The target is tRNAHis guanylyltransferase catalytic domain-containing protein.

Target sequence: MKDLADRMKRYEFITRHYLTRRSPIIIRLDGKCFHTLTRNCNRPFDQSFIDSMVLSAKETCREIQGFKLAFIQSDEVNILVTDYDELNTQGWFDYNISKILSISAGMMSVYFSENFENSGIFDSRVFNIPKEDISNYFVWRAKDWARNSLNMYAQSFFSHKELMNKHSSAVHEMLHAIGKNWAIDLPGQHRNGTWFTKDECEIYTILPDYQEIEYLWTK

Starting minibinder sequence: GMEIARIMIDFIREVREELGIRISIKAELSDSGSSLLGVEVSVRGELSEEQKEELRKLFEEFVKRNYERMKKAGMTDEDIEALRRALEKALQ

Co-folded model of the target and the binder:
Amino acid sequence: MKDLADRMKRYEFITRHYLTRRSPIIIRLDGKCFHTLTRNCNRPFDQSFIDSMVLSAKETCREIQGFKLAFIQSDEVNILVTDYDELNTQGWFDYNISKILSISAGMMSVYFSENFENSGIFDSRVFNIPKEDISNYFVWRAKDWARNSLNMYAQSFFSHKELMNKHSSAVHEMLHAIGKNWAIDLPGQHRNGTWFTKDECEIYTILPDYQEIEYLWTK
Amino acid sequence: GMEIARIMIDFIREVREELGIRISIKAELSDSGSSLLGVEVSVRGELSEEQKEELRKLFEEFVKRNYERMKKAGMTDEDIEALRRALEKALQ
């Protein structure tokens, strides 16, 4: 029995991998096949869907040891976690990759399915990031969403072919030409997403720059 | 700017550190971060009447200490009153 158990456990240990401790990590959750799930939602944005994403992300983040900052937009959540606030701070699951992936995706999927009218499944990605690139990561995700939210708004008025390969400035011009204005016509949360901090401050309608993001997770 | 958000975070921290009370703030800001468009406050758990009064007192002391900072950040007196009302609603 002991020899058999040891042999069986050796298969499991081959893939038991850990992230580097005493270092920040990013967890990114993405909804799987959410185009089907949101087919009957309001366009370009559905407030009930957004509220469910935000509420579920907050519930998930509250259970993550070392949570610092989340950015929520569309069907995507990006979560900053650290493990070095104090000398004896533990890493969430000791930074076991399989545990972090399975549990973060599982929690988000359960909470979202409880909060939204339809069940949804999320996948998860996790990786170390240097402290110096944390804010750059969130700048990248925030700018990407601002561009996508502009295109989603424009899709109510223009065909895919008309919008293909257009710079944001050109899309703004196209909208202005028909009397539409992304910055005026849409609530800020739709345009810029939602930020949630370790201090339980939920912020929306702002597109923060590098220093502003830095302040959110370091202070 | 994010100064309004920084003020909200500072208040949340002070409440936790001074009173052991956990609150959350939901802040809708303008795109520049220089205007407060809406605010909600919530409290985790149930508070005694003594804790509620301590929180009210700390809020007014916080506002007094930070008044010029709040105004410089773009908060109006109406915004500060909205924050006060959001806190009172959370304590009911």

Every structure here is predicted, and every effect comes from comparing computed interfaces rather than from measurement.

## Mutant 1

What is the expected effect of the binder edits I9V, R13E and R16L?

Result: They are expected to diminish binding greatly. In the starting design, R13 and R16 on the binder's first helix both form salt bridges with target D199, while binder I9 rests against target D199 and C201. The mutant cannot be placed on the target with confidence. Removing both positive charges and adding a negative one near an aspartate is a plausible cause, though the smaller valine may contribute. The starting design remains the running best.

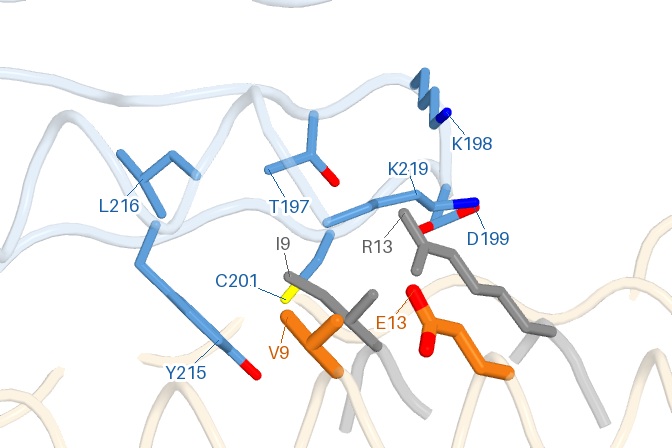
R13E and I9V near target D199, C201 and K219, with old side chains in gray, new ones in orange and target residues in blue. The close-ups each come from a single predicted structure, whose polar contacts are dashed; the description keeps to bonds found in a majority of the models.

## Mutant 2

Suppose I12Y and K26F are introduced. What happens to binding?

Result: It is predicted to weaken sharply. Binder I12, on the first helix, lies against target D199 and C201, and binder K26, on the first strand, against target E202 and Y204. With aromatic rings at both positions, no reliable complex emerges. Tyrosine may be too bulky for the isoleucine's space, but the two effects cannot be separated.

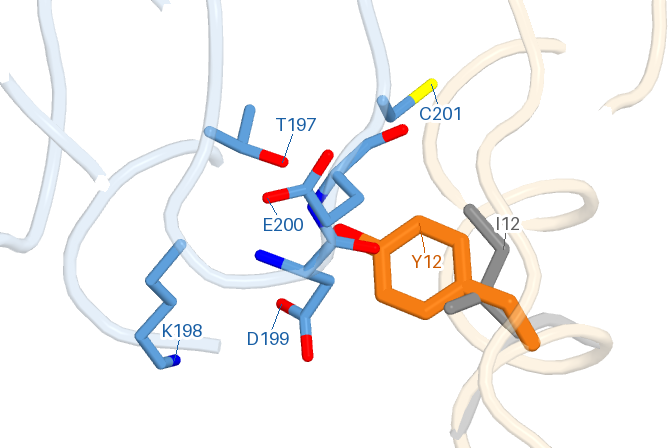
I12Y near target D199 and C201, with the mutant laid onto the earlier design's pose.

## Mutant 3

Do S32F and R44Q disrupt the binder's association with the target?

Result: Yes, the predicted association is weaker. Binder S32, in a loop, only grazes target I206, whereas phenylalanine settles against target L207. On the binder's second strand, R44 forms a salt bridge with target E200 while sitting near the positive target R62. Glutamine keeps no lasting contact, and the new hydrophobic contact may not make up for that loss.

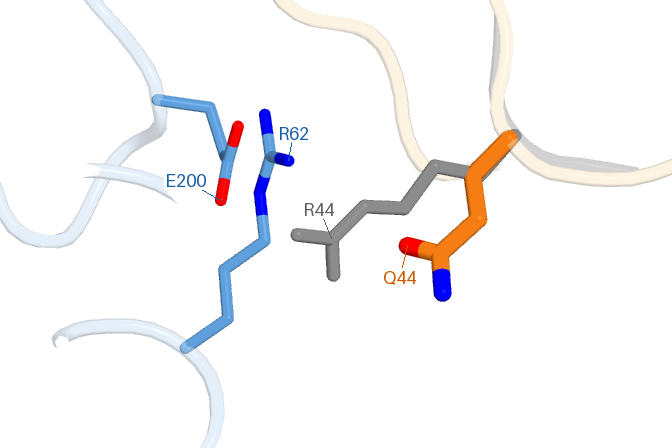
R44Q beside target R62 and E200.

## Mutant 4

If we introduce I23L and A27E, what happens to binding?

Result: Predicted binding decreases. Both positions are on the binder's first strand, and position 23 only brushes the target either way. Binder A27 makes backbone hydrogen bonds with target E202 and Y204, pairing the two strands. Glutamate reaches target C201 and I203 but loses the bond to Y204, and binder L29 loses contact with target I203. A charge against these nonpolar side chains may unsettle the pairing.

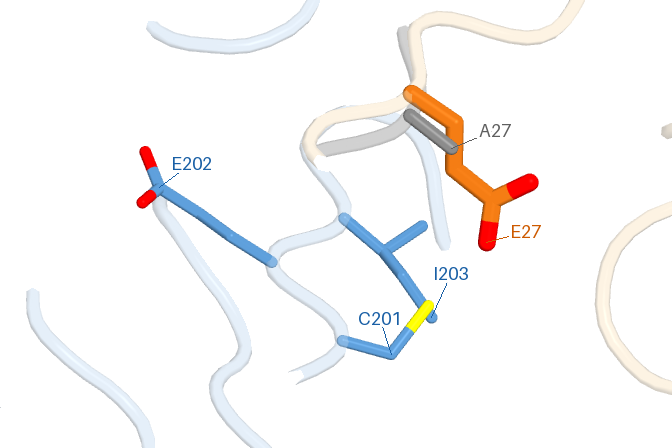
A27E beside target C201, E202 and I203.

## Mutant 5

What's the likely effect of R6L and L29S?

Result: A large loss in predicted binding. Binder R6, on the first helix, leans on target Y215. Binder L29, on the first strand, covers target I203 and hydrogen-bonds through its backbone to target Y204 and T205. The mutant's placement is uncertain. Serine can still make backbone bonds, so lost hydrophobic cover is a possible cause, as is the missing arginine.

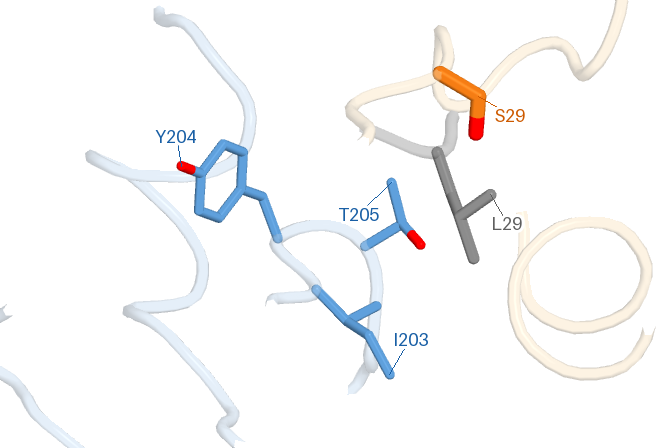
L29S beside target I203, Y204 and T205.

## Mutant 6

What effect should we expect from M2Y, K26Y and E28T?

Result: Binding is expected to fall steeply. In the binder's opening loop, M2 nestles among target I206, E212 and L216, while binder K26 and E28 flank target Y204. The mutant yields no trustworthy arrangement. Rigid rings may fit less readily than the flexible chains they replace, but the contacts single out no edit.

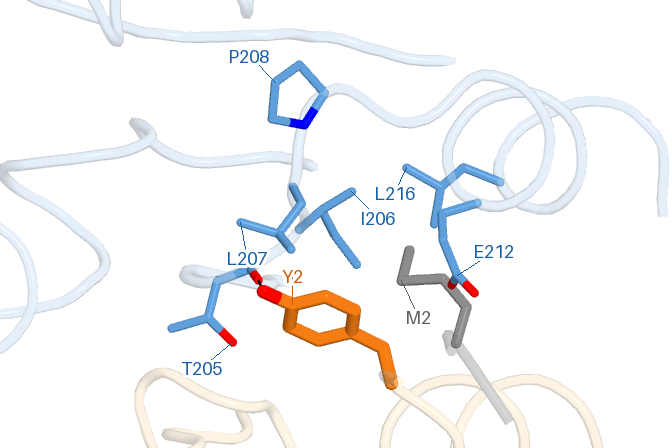
M2Y among target I206, E212 and L216.

## Mutant 7

Suppose the binder carries R6S, I12R and S24K. How would it bind?

Result: Far more weakly, by prediction. These edits replace the binder's R6 against target Y215, its I12 against target D199 and C201, and its first-strand S24, which hydrogen-bonds to target E200. No convincing complex forms in the model. New positive charges near target acids look attractive, but they apparently cannot compensate for the fit of the original side chains.

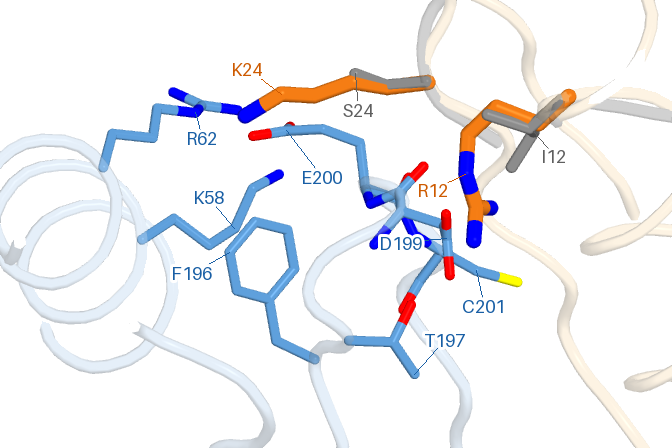
I12R and S24K near target D199, E200 and C201, with the mutant laid onto the earlier design's pose.

## Mutant 8

Do L29E, D31N and R69I disrupt association?

Result: Yes, modelled association weakens. Binder E29 touches target T205 but gives up leucine's contact with target I203, and binder positions 27 and 29 both lose backbone bonds to target Y204. Binder D31, in a loop, has a salt bridge with target R191 and a hydrogen bond to target N192; asparagine meets target I184 instead. R69I, on the second helix, removes only a faint contact with target Y215. The pattern suggests that this end of the strand pairing frays.

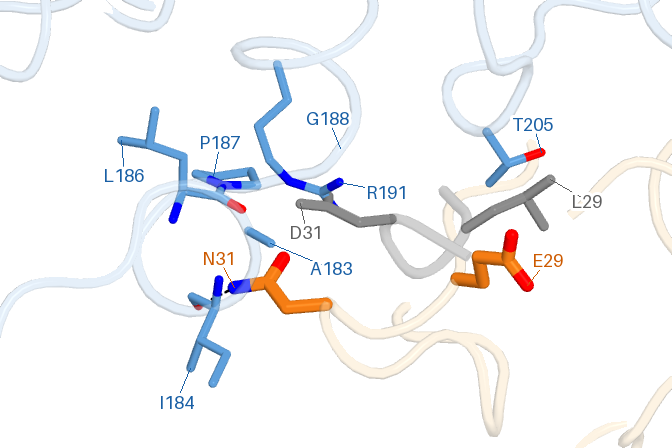
D31N and L29E near target I184, R191 and T205, with the old binder laid onto the new pose.

## Mutant 9

If we make G1R, R6I and K26N, what happens to binding?

Result: Predicted binding drops heavily. The backbone of binder G1 hydrogen-bonds to target E212, and binder R6 and K26 rest on target Y215 and Y204, respectively. The mutant has no dependable docked position. An arginine might suit the nearby glutamate, but the shorter chains at positions 6 and 26 may cover the tyrosines poorly.

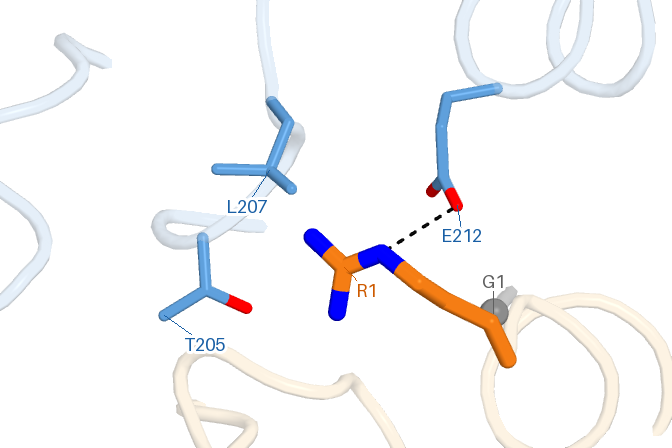
G1R near target T205, L207 and E212.

## Mutant 10

What's the likely effect of I9M, D10N and I23K?

Result: A major loss in computed binding. Of these binder residues, only I9 makes firm contact, with target D199 and C201. Its helix neighbour D10 skims target Y215, and binder I23 skims target D199 and E200. No clear binding mode remains. Methionine may fit differently from branched isoleucine, or lysine may disturb the binder's own fold.

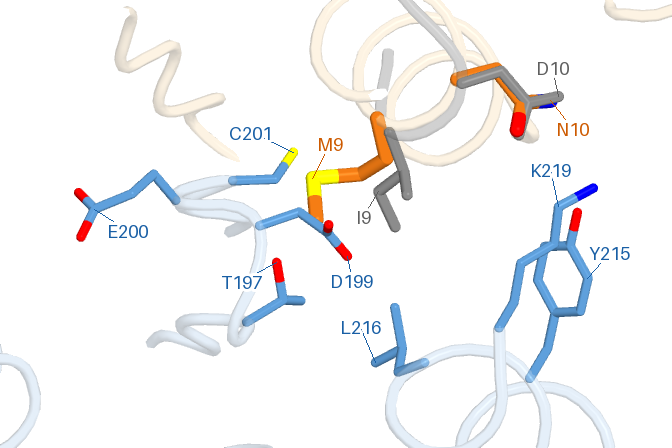
I9M and D10N near target D199, C201 and Y215, with the mutant laid onto the earlier design's pose.

## Mutant 11

What is the expected effect of R13Y, K26N and R69K?

Result: They are expected to diminish binding severely. Binder R13 pairs with target D199 and hydrogen-bonds to the backbone of target K219. Tyrosine cannot supply its charge, and K26N shortens the chain lying along target E202 and Y204. R69K is a conservative edit at a marginal contact. The first two seem likelier causes, although the mutant's structure is too uncertain to tell.

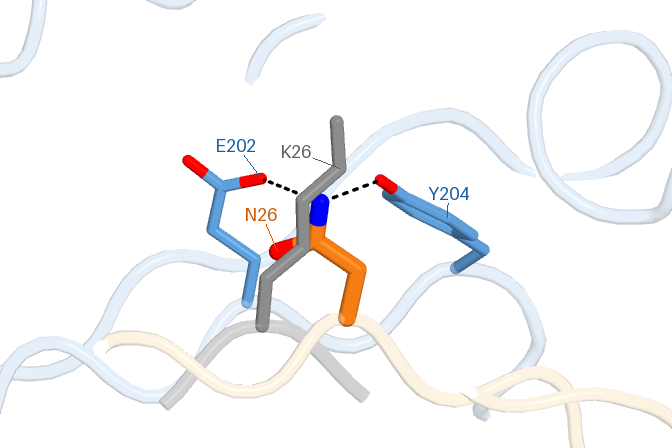
K26N beside target E202 and Y204.

## Mutant 12

Suppose M2F, K26V and R44W are introduced. What becomes of binding?

Result: Little change is predicted. Binder F2 keeps contact with target I206 and E212, trading target L216 for T205. Binder V26, a residue well suited to strands, still meets target E202 and Y204. Binder W44 lies against target R62 and E200, shedding both a repulsion and a salt bridge. These edits may each be tolerated or may offset one another, and none is carried forward.

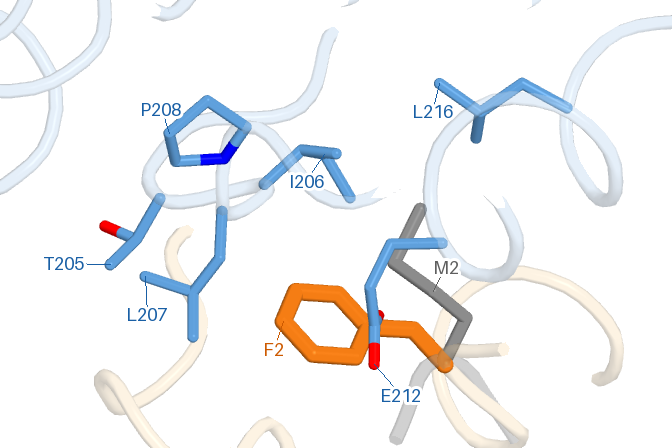
M2F among target T205, I206, E212 and L216.

## Mutant 13

Do M8A, F11L and A27I disrupt association?

Result: No, association is predicted to improve. Binder I27 keeps both backbone bonds and adds side-chain contact with target C201 and I203. Binder K26 gains a salt bridge with target E202, although binder L29 slips off target I203. On the binder's first helix, position 8 still only grazes the target and position 11 has no regular contact.

Isoleucine reaches the same residues as glutamate does in mutant 4, and its nonpolar chain probably suits them better, though the helix edits may share the credit. All three edits enter the running best.

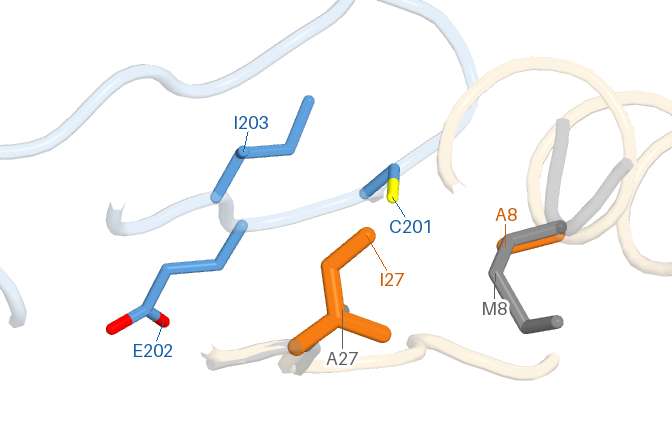
A27I and M8A near target C201, E202 and I203.

## Mutant 14

If we add K26E and D31G, what happens to binding?

Result: Predicted binding decreases sharply. K26E turns the salt bridge with target E202 into a meeting of two negative charges. D31G removes the salt bridge with target R191 and loosens contact with target I206, and binder A5 also loses contact with target I203. Giving up two charge pairs is a plausible explanation.

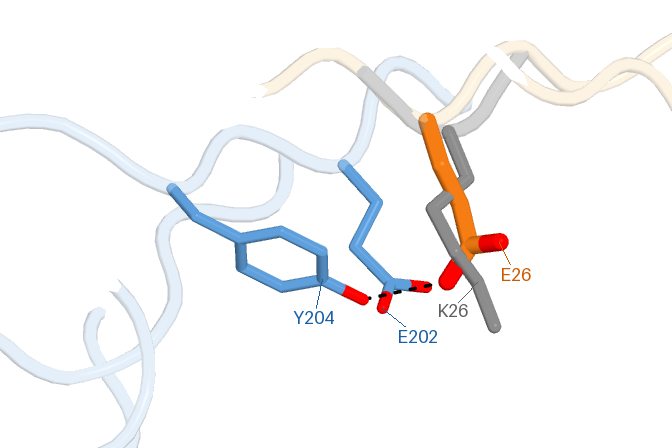
K26E beside target E202 and Y204.

## Mutant 15

What's the likely effect of V15A and L37K?

Result: A large gain in predicted binding. Binder position 15, on the first helix, and position 37, on the second strand, make no consistent target contact before or after. Elsewhere, binder L29 gains contact with target I203 and I206, and binder D31 gains a hydrogen bond to target N192. The edited residues' own contacts do not explain the gain, so the binder may be settling differently against the target. Both edits join the running best.

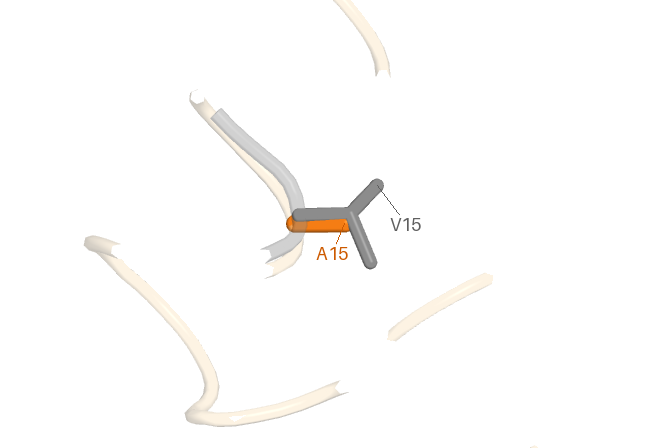
V15A, with no target residue close enough to be drawn.

## Mutant 16

What effect should we expect from R13H, L29H and R44E?

Result: Binding is expected to fall far below that of the running best. Histidine, mostly neutral, is a poor substitute for binder R13 in its salt bridge with target D199. It is also more polar than binder L29, which covers target I203 and I206. R44E could relieve repulsion from target R62, but any benefit seems outweighed, and the mutant finds no well-defined position.

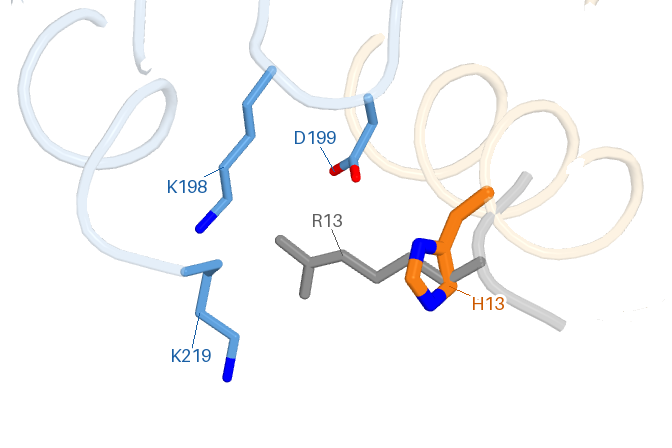
R13H near target K198, D199 and K219.

## Mutant 17

Suppose I12Y and I27N are introduced. What happens to binding?

Result: It is predicted to weaken greatly. Both binder isoleucines touch target C201, with I12 also meeting target D199 and I27 meeting target I203. The mutant cannot be docked reliably. Extra bulk at position 12, as in mutant 2, and a polar amide at position 27 may spoil this hydrophobic cluster.

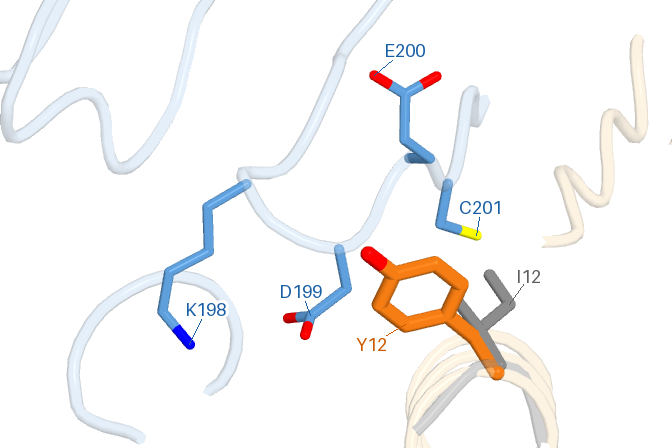
I12Y near target D199 and C201, with the mutant laid onto the earlier design's pose.

## What the predictions favor

The overall best is mutant 15, which carries M8A, F11L, V15A, A27I and L37K and is predicted to bind far better than the starting design.

Final sequence: GMEIARIAIDLIREAREELGIRISIKIELSDSGSSLKGVEVSVRGELSEEQKEELRKLFEEFVKRNYERMKKAGMTDEDIEALRRALEKALQ

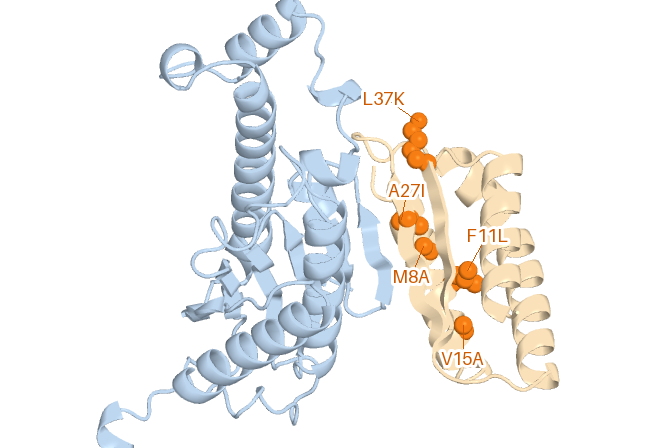
The whole final complex, with the target in pale blue, the binder in pale orange and side chains that differ from the start as orange spheres.

The predictions favor a binder strand whose positions 25, 27 and 29 pair through the backbone with target E200, E202 and Y204. Around it, they favor aliphatic side chains: binder I9, I12 and I27 against target C201, and binder A5, I27 and L29 against target I203. Binder M2 and R6 extend the interface to target I206, Y215 and L216.

They also favor complementary charges, with binder R13 and R16 at target D199, binder K26 at target E202, and binder D31 at target R191. Binder positions 2, 26 and 44 show some latitude, accepting phenylalanine, valine and tryptophan together, and positions without target contact are worth varying too.

Because every mutant combines edits, advice on single positions is an inference. The predictions argue against polar or charged side chains at binder positions 27 and 29, bulky ones at position 12, acids facing target D199 or E202, and edits that loosen the pairing of the two strands.